# Reading a minibinder's interface with orotate phosphoribosyltransferase

Our target is orotate phosphoribosyltransferase from candidate division MSBL1: MNEKTRRDISLQLYRIEAIKFGKFTLTSGKSSPFYVDLRIVPSYPKLFEKITNLGTQIAKKEIGNIDQIAGVPTGGLPYATAISQNLSLPLIYVRKEAKSHGRKKAIEGKLRKENALIVDDTTTTGGSVKSAGESVKEEGATVENALVMVDREEGARENLREIDIKLHTCFTIHEILEYLNEYSDLSEKKYSRAMDYLEKKS

We start from this 77-residue minibinder: QDDDDEEDIDEELERLADEFRELKKARREVKAKLKRADDDDDDDDDDDEDYVEFKILEAQLSAISRRMNILFDRLLN

The two are predicted to dock like this:
């Protein structure tokens, strides 16, 4: 992978505040020293192209057998779409919840009984990826891999391995921190707090 | 036109990023010197020079950061 490209993506994510450092309260009520929201990135077409091209390269080099892309709504859909187009592969997506009018399928699109790559923008524990993988498997496809743009390193890799899904990432939060520590105005205090947090989780 | 501008921006960002990294390392070293001198209660001219160097490095890093942010904004727009 091109280190310049990865550095520049990390700096741009930081510049647009898709990644922030400080003190944040997660949905669980727990405190986190960082905030990650990649939903804003598609509004920056050149940055969006760079990160999805990186994801495409990872899919080609690390995940050899992909027959279709399954996107995780809603934040994952732009990324799944771009990667599907780059690879010229069919796209489907998994609804957040089943509809109440008797239809039991959670899949939008034509799912093939072949290998599917789950694609999402970010992950913490892997819960959304796991749920999407289960839905795809229930409809007869196989799922061996997932790809996310940013892994927050909150247990997703291990949790997904327990259900035989290998997690691939454009970035971990640790990798982004190292680029920002060398190339940005990220304060030593914010860097140290984030690193201490990640070391406790590992 | 936009492609040509992007290549020029990428080259300048590469130079700025390398310079930022080196100056940030230098600032860390001078900051460490200032902490040791403060603990030593030594009032010699070397301590004054280190403080001036620290301030110069801070100004340089701030200026490079602003230039990088301008270039990133061009790439993002």
């Amino acid at each position: 992978m091109n280190e310049k490209t990865r550095r520049d993506i990390s700096l741009q994510l930081y510049r647009i505040e898709a990644i922030k450092f400080g003190k944040f309260t997660l949905t669980s009520g727990k405190s986190s020293p960082f905030y990650v929201d990649l939903r804003i990135v598609p509004s920056y077409p050149k940055l969006f192209e760079k990160i999805t091209n990186l994801g495409t390269q990872i899919a080609k080099k690390e995940i050899g057998n992909i027959d279709q892309i399954a996107g995780v709504p809603t934040g994952g859909l732009p990324y799944a779409t771009a990667i599907s187009q780059n690879l010229s592969l069919p796209l489907i997506y998994v609804r957040k919840e089943a509809k109440s009018h008797g239809r039991k399928k959670a899949i939008e699109g034509k799912l093939r009984k072949e290998n599917a790559l789950i694609v999402d923008d970010t992950t913490t524990t892997g819960g959304s990826v796991k749920s999407a993988g289960e839905s795809v498997k229930e409809e007869g496809a196989t799922v061996e891999n997932a790809l996310v743009m940013v892994d927050r390193e909150e247990g997703a890799r291990e949790n997904l391995r327990e259900i035989d899904i290998k997690l691939h990432t454009c970035f971990t939060i640790h990798e982004i921190l190292e680029y920002l520590n060398e190339y940005s105005d990220l304060s030593e205090k914010k860097y140290s707090r984030a690193m201490d947090y990640l070391e406790k989780k590992s | 036109q936009d492609d040509d501008d992007e290549e020029d921006i990428d080259e300048e960002l590469e130079r700025l990023a390398d310079e930022f990294r080196e100056l940030k390392k230098a600032r860390r070293e001078v900051k460490a010197k200032l902490k040791r001198a403060d603990d030593d209660d030594d009032d010699d001219d070397d301590d004054d020079e280190d403080y001036v160097e620290f301030k110069i490095l801070e100004a340089q890093l701030s200026a490079i950061s602003r230039r990088m942010n301008i270039l990133f904004d061009r790439l993002l727009n």

Let's look at the site. On one side, the target offers L11, Q12, I16, Y44 and L47, bordered by the charged K4, R7, D8, R15 and K46. On the other, its stretch from N181 to E188 presents Y183 and a short loop. The binder's helix 1 runs from target R7 toward that loop, while its helix 2 crosses target L11 and R15.

All the structures and changes in binding we discuss are computed, not measured. We compare each variant with the incumbent, the best design so far, and carry its edits forward only if it does better.

## The packing surfaces and the target loop

We begin with F72D and L75G, which seem to diminish predicted affinity greatly. In the incumbent, binder F72 rests against target L11 and Q12, while binder L75 only grazes target Q12, K46 and K50. The variant cannot be placed reliably on the target, so we have no new contacts to read. A carboxylate is probably a poor neighbour for leucine, and glycine may loosen the helix, but we cannot separate the two effects.

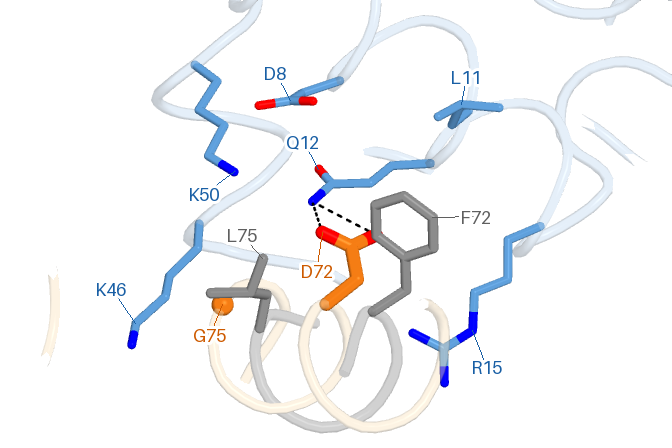
Binder edits F72D and L75G near target L11, Q12 and K46, with old side chains gray, new ones orange and target residues blue. The close-ups each come from a single predicted structure, whose polar contacts are dashed; some don't hold up in repeat predictions, and the text doesn't count them.

Once F20Y is made, the binder is expected to grip about as tightly as the incumbent does. Either ring lies against target Y183 and S184, and tyrosine adds hydrogen bonds to the backbone of target S184 and D185. Why no gain? Perhaps those bonds only repay the cost of taking polar groups out of water. We keep phenylalanine.

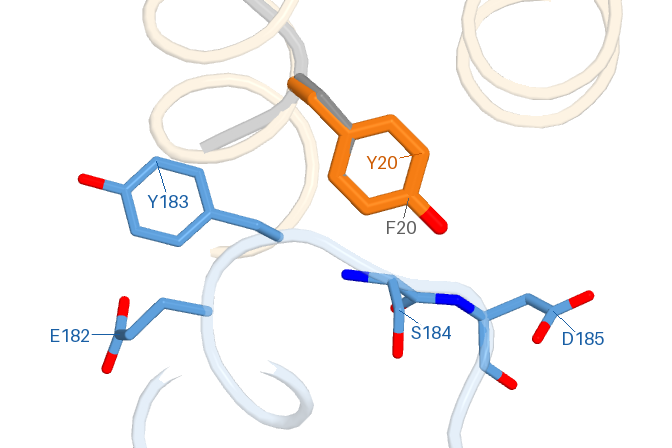
Binder edit F20Y beside target Y183, S184 and D185.

When F20M, K24R and D48K are applied, modelled binding should remain much the same. Methionine covers the same target residues as phenylalanine, which suggests the ring is dispensable. Binder R24 keeps the lysine's backbone bonds and adds others to target N181 and the L186 backbone, while binder position 48 has no lasting contact either way. But binder R28 loses its bond to the target N181 backbone, and some helix 1 packing goes too, so gains and losses may cancel. The incumbent stays.

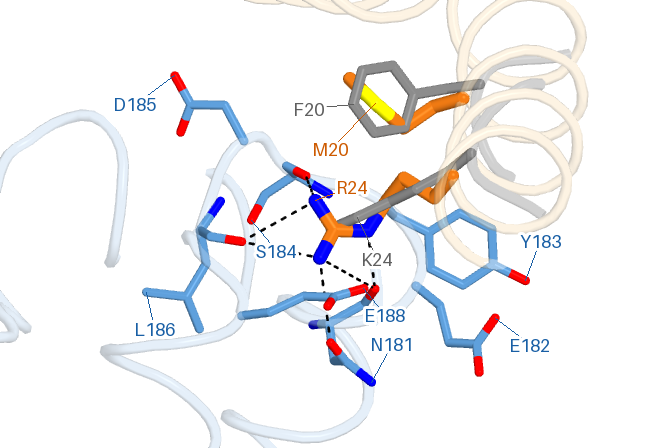
Binder edits K24R and F20M along target N181, Y183, S184 and L186.

Next come A17F and M68L, and the prediction places them below the incumbent. Binder F17 retains alanine's neighbours, target R7 and Y183, and also reaches target L11. Binder L68 gives up methionine's faint contact with target L11 and Y183. Farther along, binder R28 loses its hydrogen bonds to target N181. The larger ring might disturb how helix 1 sits, though either edit could be responsible, and we keep neither.

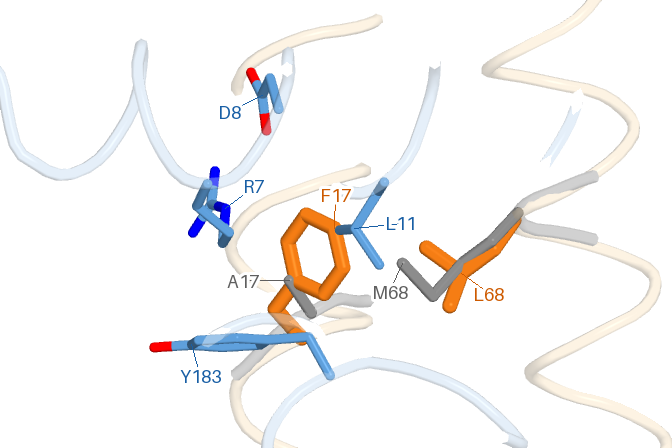
Binder edits A17F and M68L near target R7, L11 and Y183.

The model says F20E with K24L weakens the interface severely, so we drop both. No dependable bound arrangement emerges, but consider what has been removed. Glutamate puts a charge where a nonpolar ring met target Y183, and leucine cannot donate lysine's hydrogen bonds to the backbone of target N181 and S184. Either loss could matter.

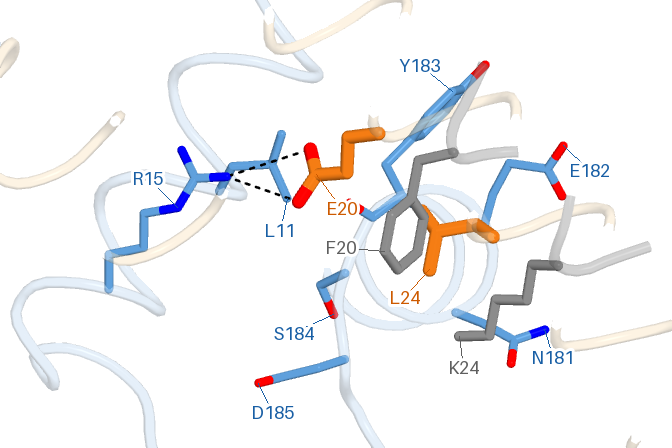
Binder edits K24L and F20E near target N181, Y183 and S184.

## The polar rim

Together, E6Y, D10G and R28K seem to lower predicted affinity. Binder Y6 gains packing and a hydrogen bond with target K46, and binder G10 removes a negative charge near target D8. Both sound attractive. Yet binder K28, while keeping the salt bridge to target E188, loses arginine's hydrogen bonds to target N181. That loss, or a glycine within the helix, may outweigh the gains. We stay with the starting design.

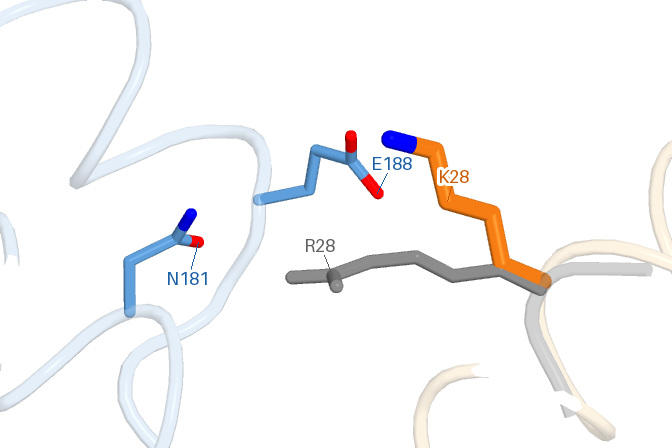
Binder edit R28K beside target N181 and E188.

With F54Y and S65N made, the binder is predicted to hold the target more tightly than the incumbent does. Binder position 54 has no stable target contact before or after. At binder position 65, serine hardly reaches target D185, whereas the longer asparagine lies against it and forms a hydrogen bond. That is the likelier explanation, although the edits are not tested apart. Both enter the new incumbent.

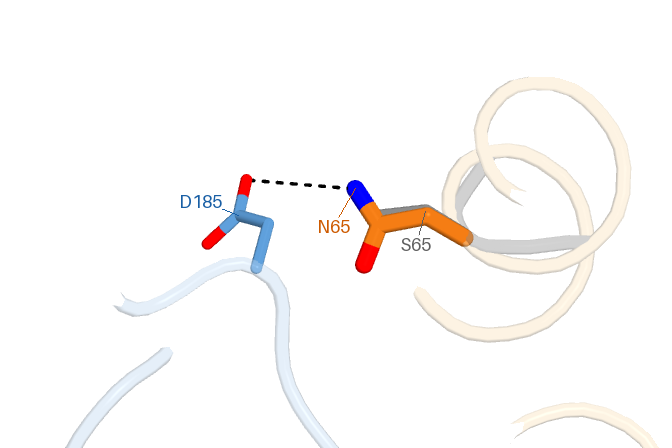
Binder edit S65N beside target D185.

When we apply D18S, M68R and L75N, binding is expected to weaken. Binder S18 loses a marginal contact with target R7, binder R68 bonds to the target Y183 backbone, and binder N75 stays at the fringe. Other hydrogen bonds appear, but binder E6 loses a salt bridge to target K46, and binder R28 its bond to the target N181 backbone. These mixed changes give no clear cause, and we discard the variant.

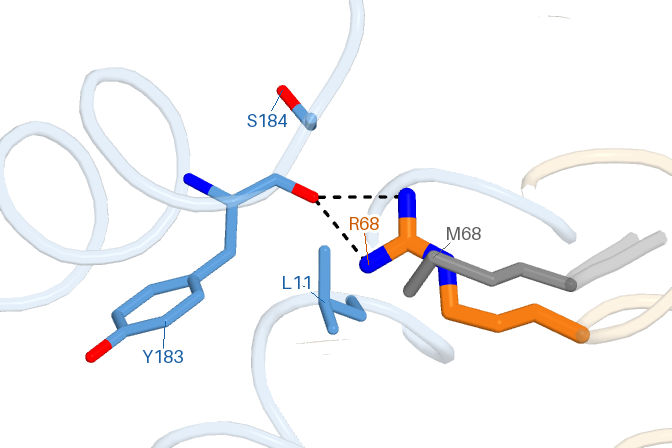
Binder edit M68R near target L11, Y183 and S184.

Now take E14S, K31N and D50N: the computation puts this variant above the incumbent. Binder E14 was leaning on target K4, and the smaller serine hydrogen-bonds to target R7. Binder positions 31 and 50 make no persistent target contact in either form. A short polar side chain may suit the space beside that arginine, but indirect help from the other edits remains possible. We carry all three forward.

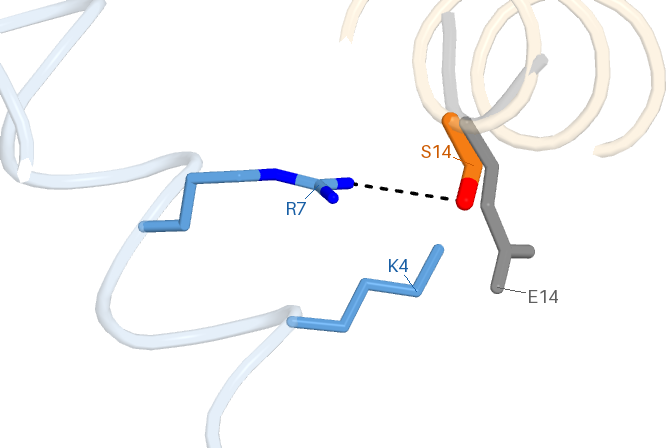
Binder edit E14S near target K4 and R7.

## Helix 2 and its surroundings

The model says F72L strengthens the interface, and this time we can credit a single edit. Phenylalanine sat against target L11 and Q12, whereas leucine sits against target L11 and R15. Its compact, branched shape plausibly fits better between the target leucine and the carbon chain of the arginine. L72 joins the incumbent.

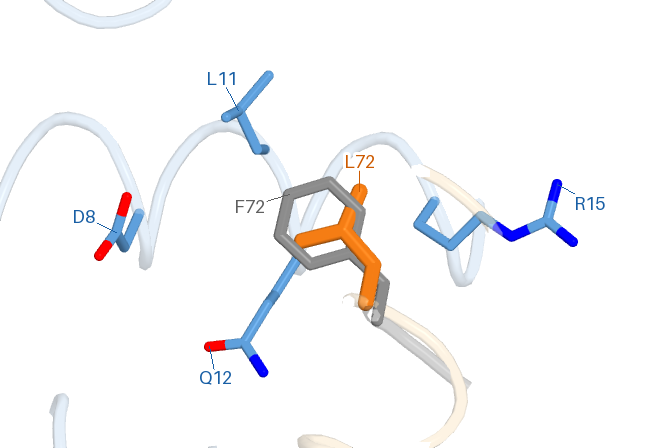
Binder edit F72L among target L11, Q12 and R15.

K24R with L76I appears to reduce computed affinity. Binder R24 preserves the backbone bonds and adds a salt bridge to target E188. Binder I76 still meets target Q12, I16, Y44 and L47, but loses leucine's contact with target R15. Since K24R was tolerated in an earlier combination, suspicion falls on isoleucine, which branches closer to the backbone. That is only an inference, and neither edit is kept.

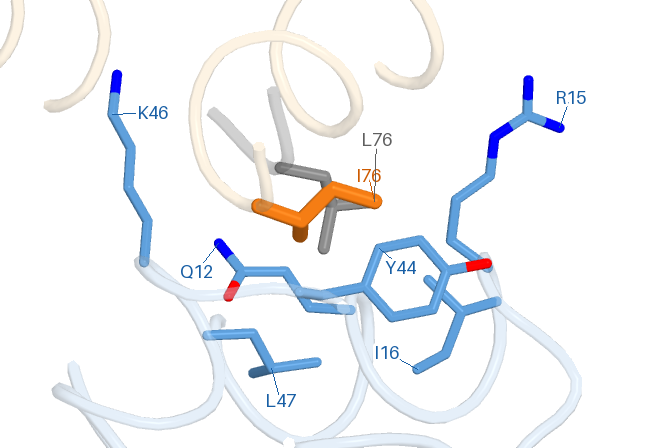
Binder edit L76I among target Q12, R15, I16, Y44 and L47.

Once R67K is made, the predicted grip is about the same as the incumbent's. Neither side chain engages the target steadily, and the positive charge is conserved, so there is little reason for a change. Arginine stays.

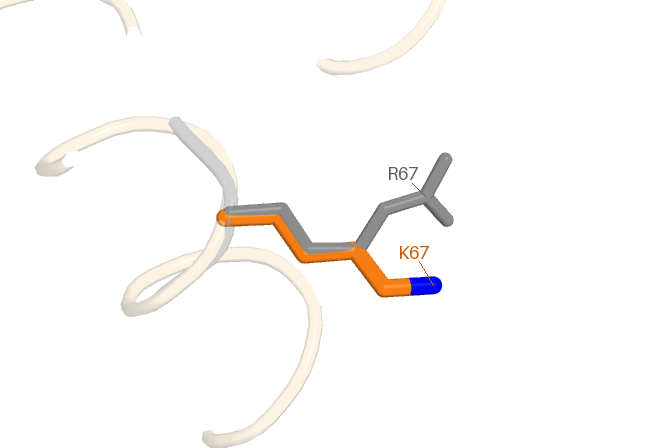
Binder edit R67K, with no target residue near enough to draw.

When L61I and N69E are applied, the modelled interaction should weaken. Binder position 61 has no regular target partner either way. Binder E69 lies against target R15, as asparagine did, and adds a salt bridge, but it also approaches the negative target D185. Binder N65 loses its hydrogen bond to that aspartate, binder K24 its bond to the target L186 backbone, and binder D18 a salt bridge to target R7. Repulsion may offset the new attraction. We keep the incumbent.

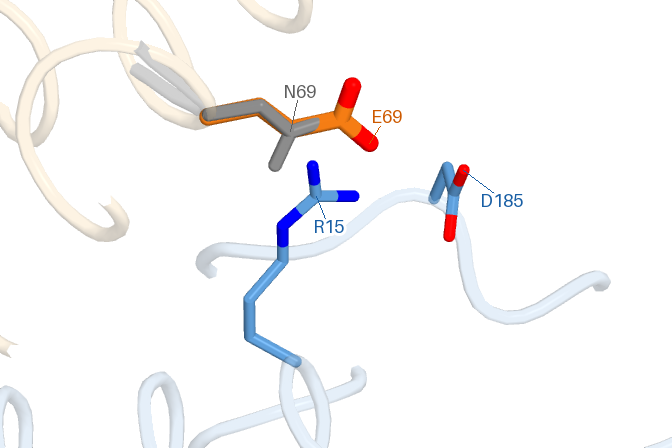
Binder edit N69E near target R15 and D185.

## The face of helix 1

For D10Y, A17Y and L75D, the prediction falls far below the incumbent. The binder shifts on the target. Its position 10, formerly near target D8, now meets target Q12, K46, L47 and K50. Its position 17 leaves target R7 and Y183 for D8, L11 and Q12. Binder D75 bonds to the backbone of target K46 and L47, where leucine only brushed the surface. Meanwhile, binder R28 loses its bonds to target N181, and binder K24 its bond to target L186. The bulky rings may be forcing a poorer seating, and we take none of these edits.

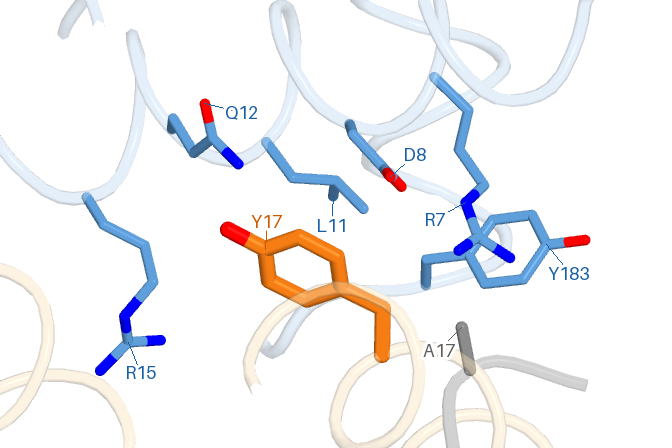
Binder edit A17Y near target R7, D8, L11, Q12 and Y183.

According to the model, F20M, E49A and N69E leave binding about level, so the incumbent stands. Binder M20 again preserves the packing against target Y183 and S184, and binder position 49 has no steady contact before or after. Binder E69 again pairs with target R15 close to target D185, but here the bonds from binder N65 and K24 survive. So N69E does not always bring a penalty, and we cannot blame the earlier decline on it alone.

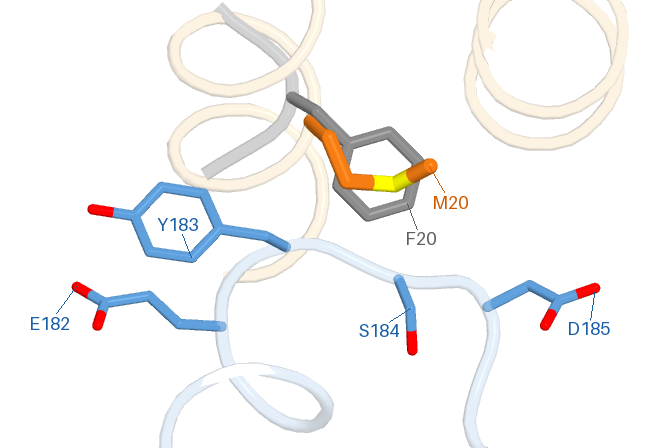
Binder edit F20M beside target Y183 and S184.

## The whole interface

Our best design carries E14S, K31N, D50N, F54Y, S65N and F72L, and is predicted to bind far better than the start, in a confidently modelled complex: QDDDDEEDIDEELSRLADEFRELKKARREVNAKLKRADDDDDDDDDDDENYVEYKILEAQLSAINRRMNILLDRLLN

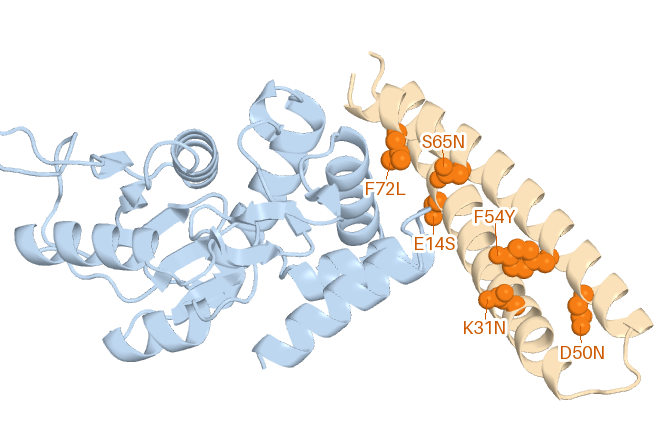
The final complex, with the target pale blue, the binder pale orange and side chains that differ from the start as orange spheres.

So what does this target want? The predictions favor nonpolar packing from both binder helices: leucine at 72 against target L11 and R15, leucine at 76 against target I16, Y44 and L47, and phenylalanine at 20 against target Y183, where tyrosine and methionine also appear tolerated.

Around that core, they favor well-placed polar groups. Binder K24 and R28 hold the target's N181 to E188 stretch, largely through its backbone, and binder N65 meets target D185. Binder S14 and D18 engage target R7, while binder D73 pairs with target R15.

The warnings come from combined edits, so hold them more loosely. The predictions favor avoiding acidic residues at binder positions 20 and 72, large rings at 17, isoleucine at 76, glycine within the helices, and replacements at 24 or 28 that give up hydrogen bonds to the target's backbone.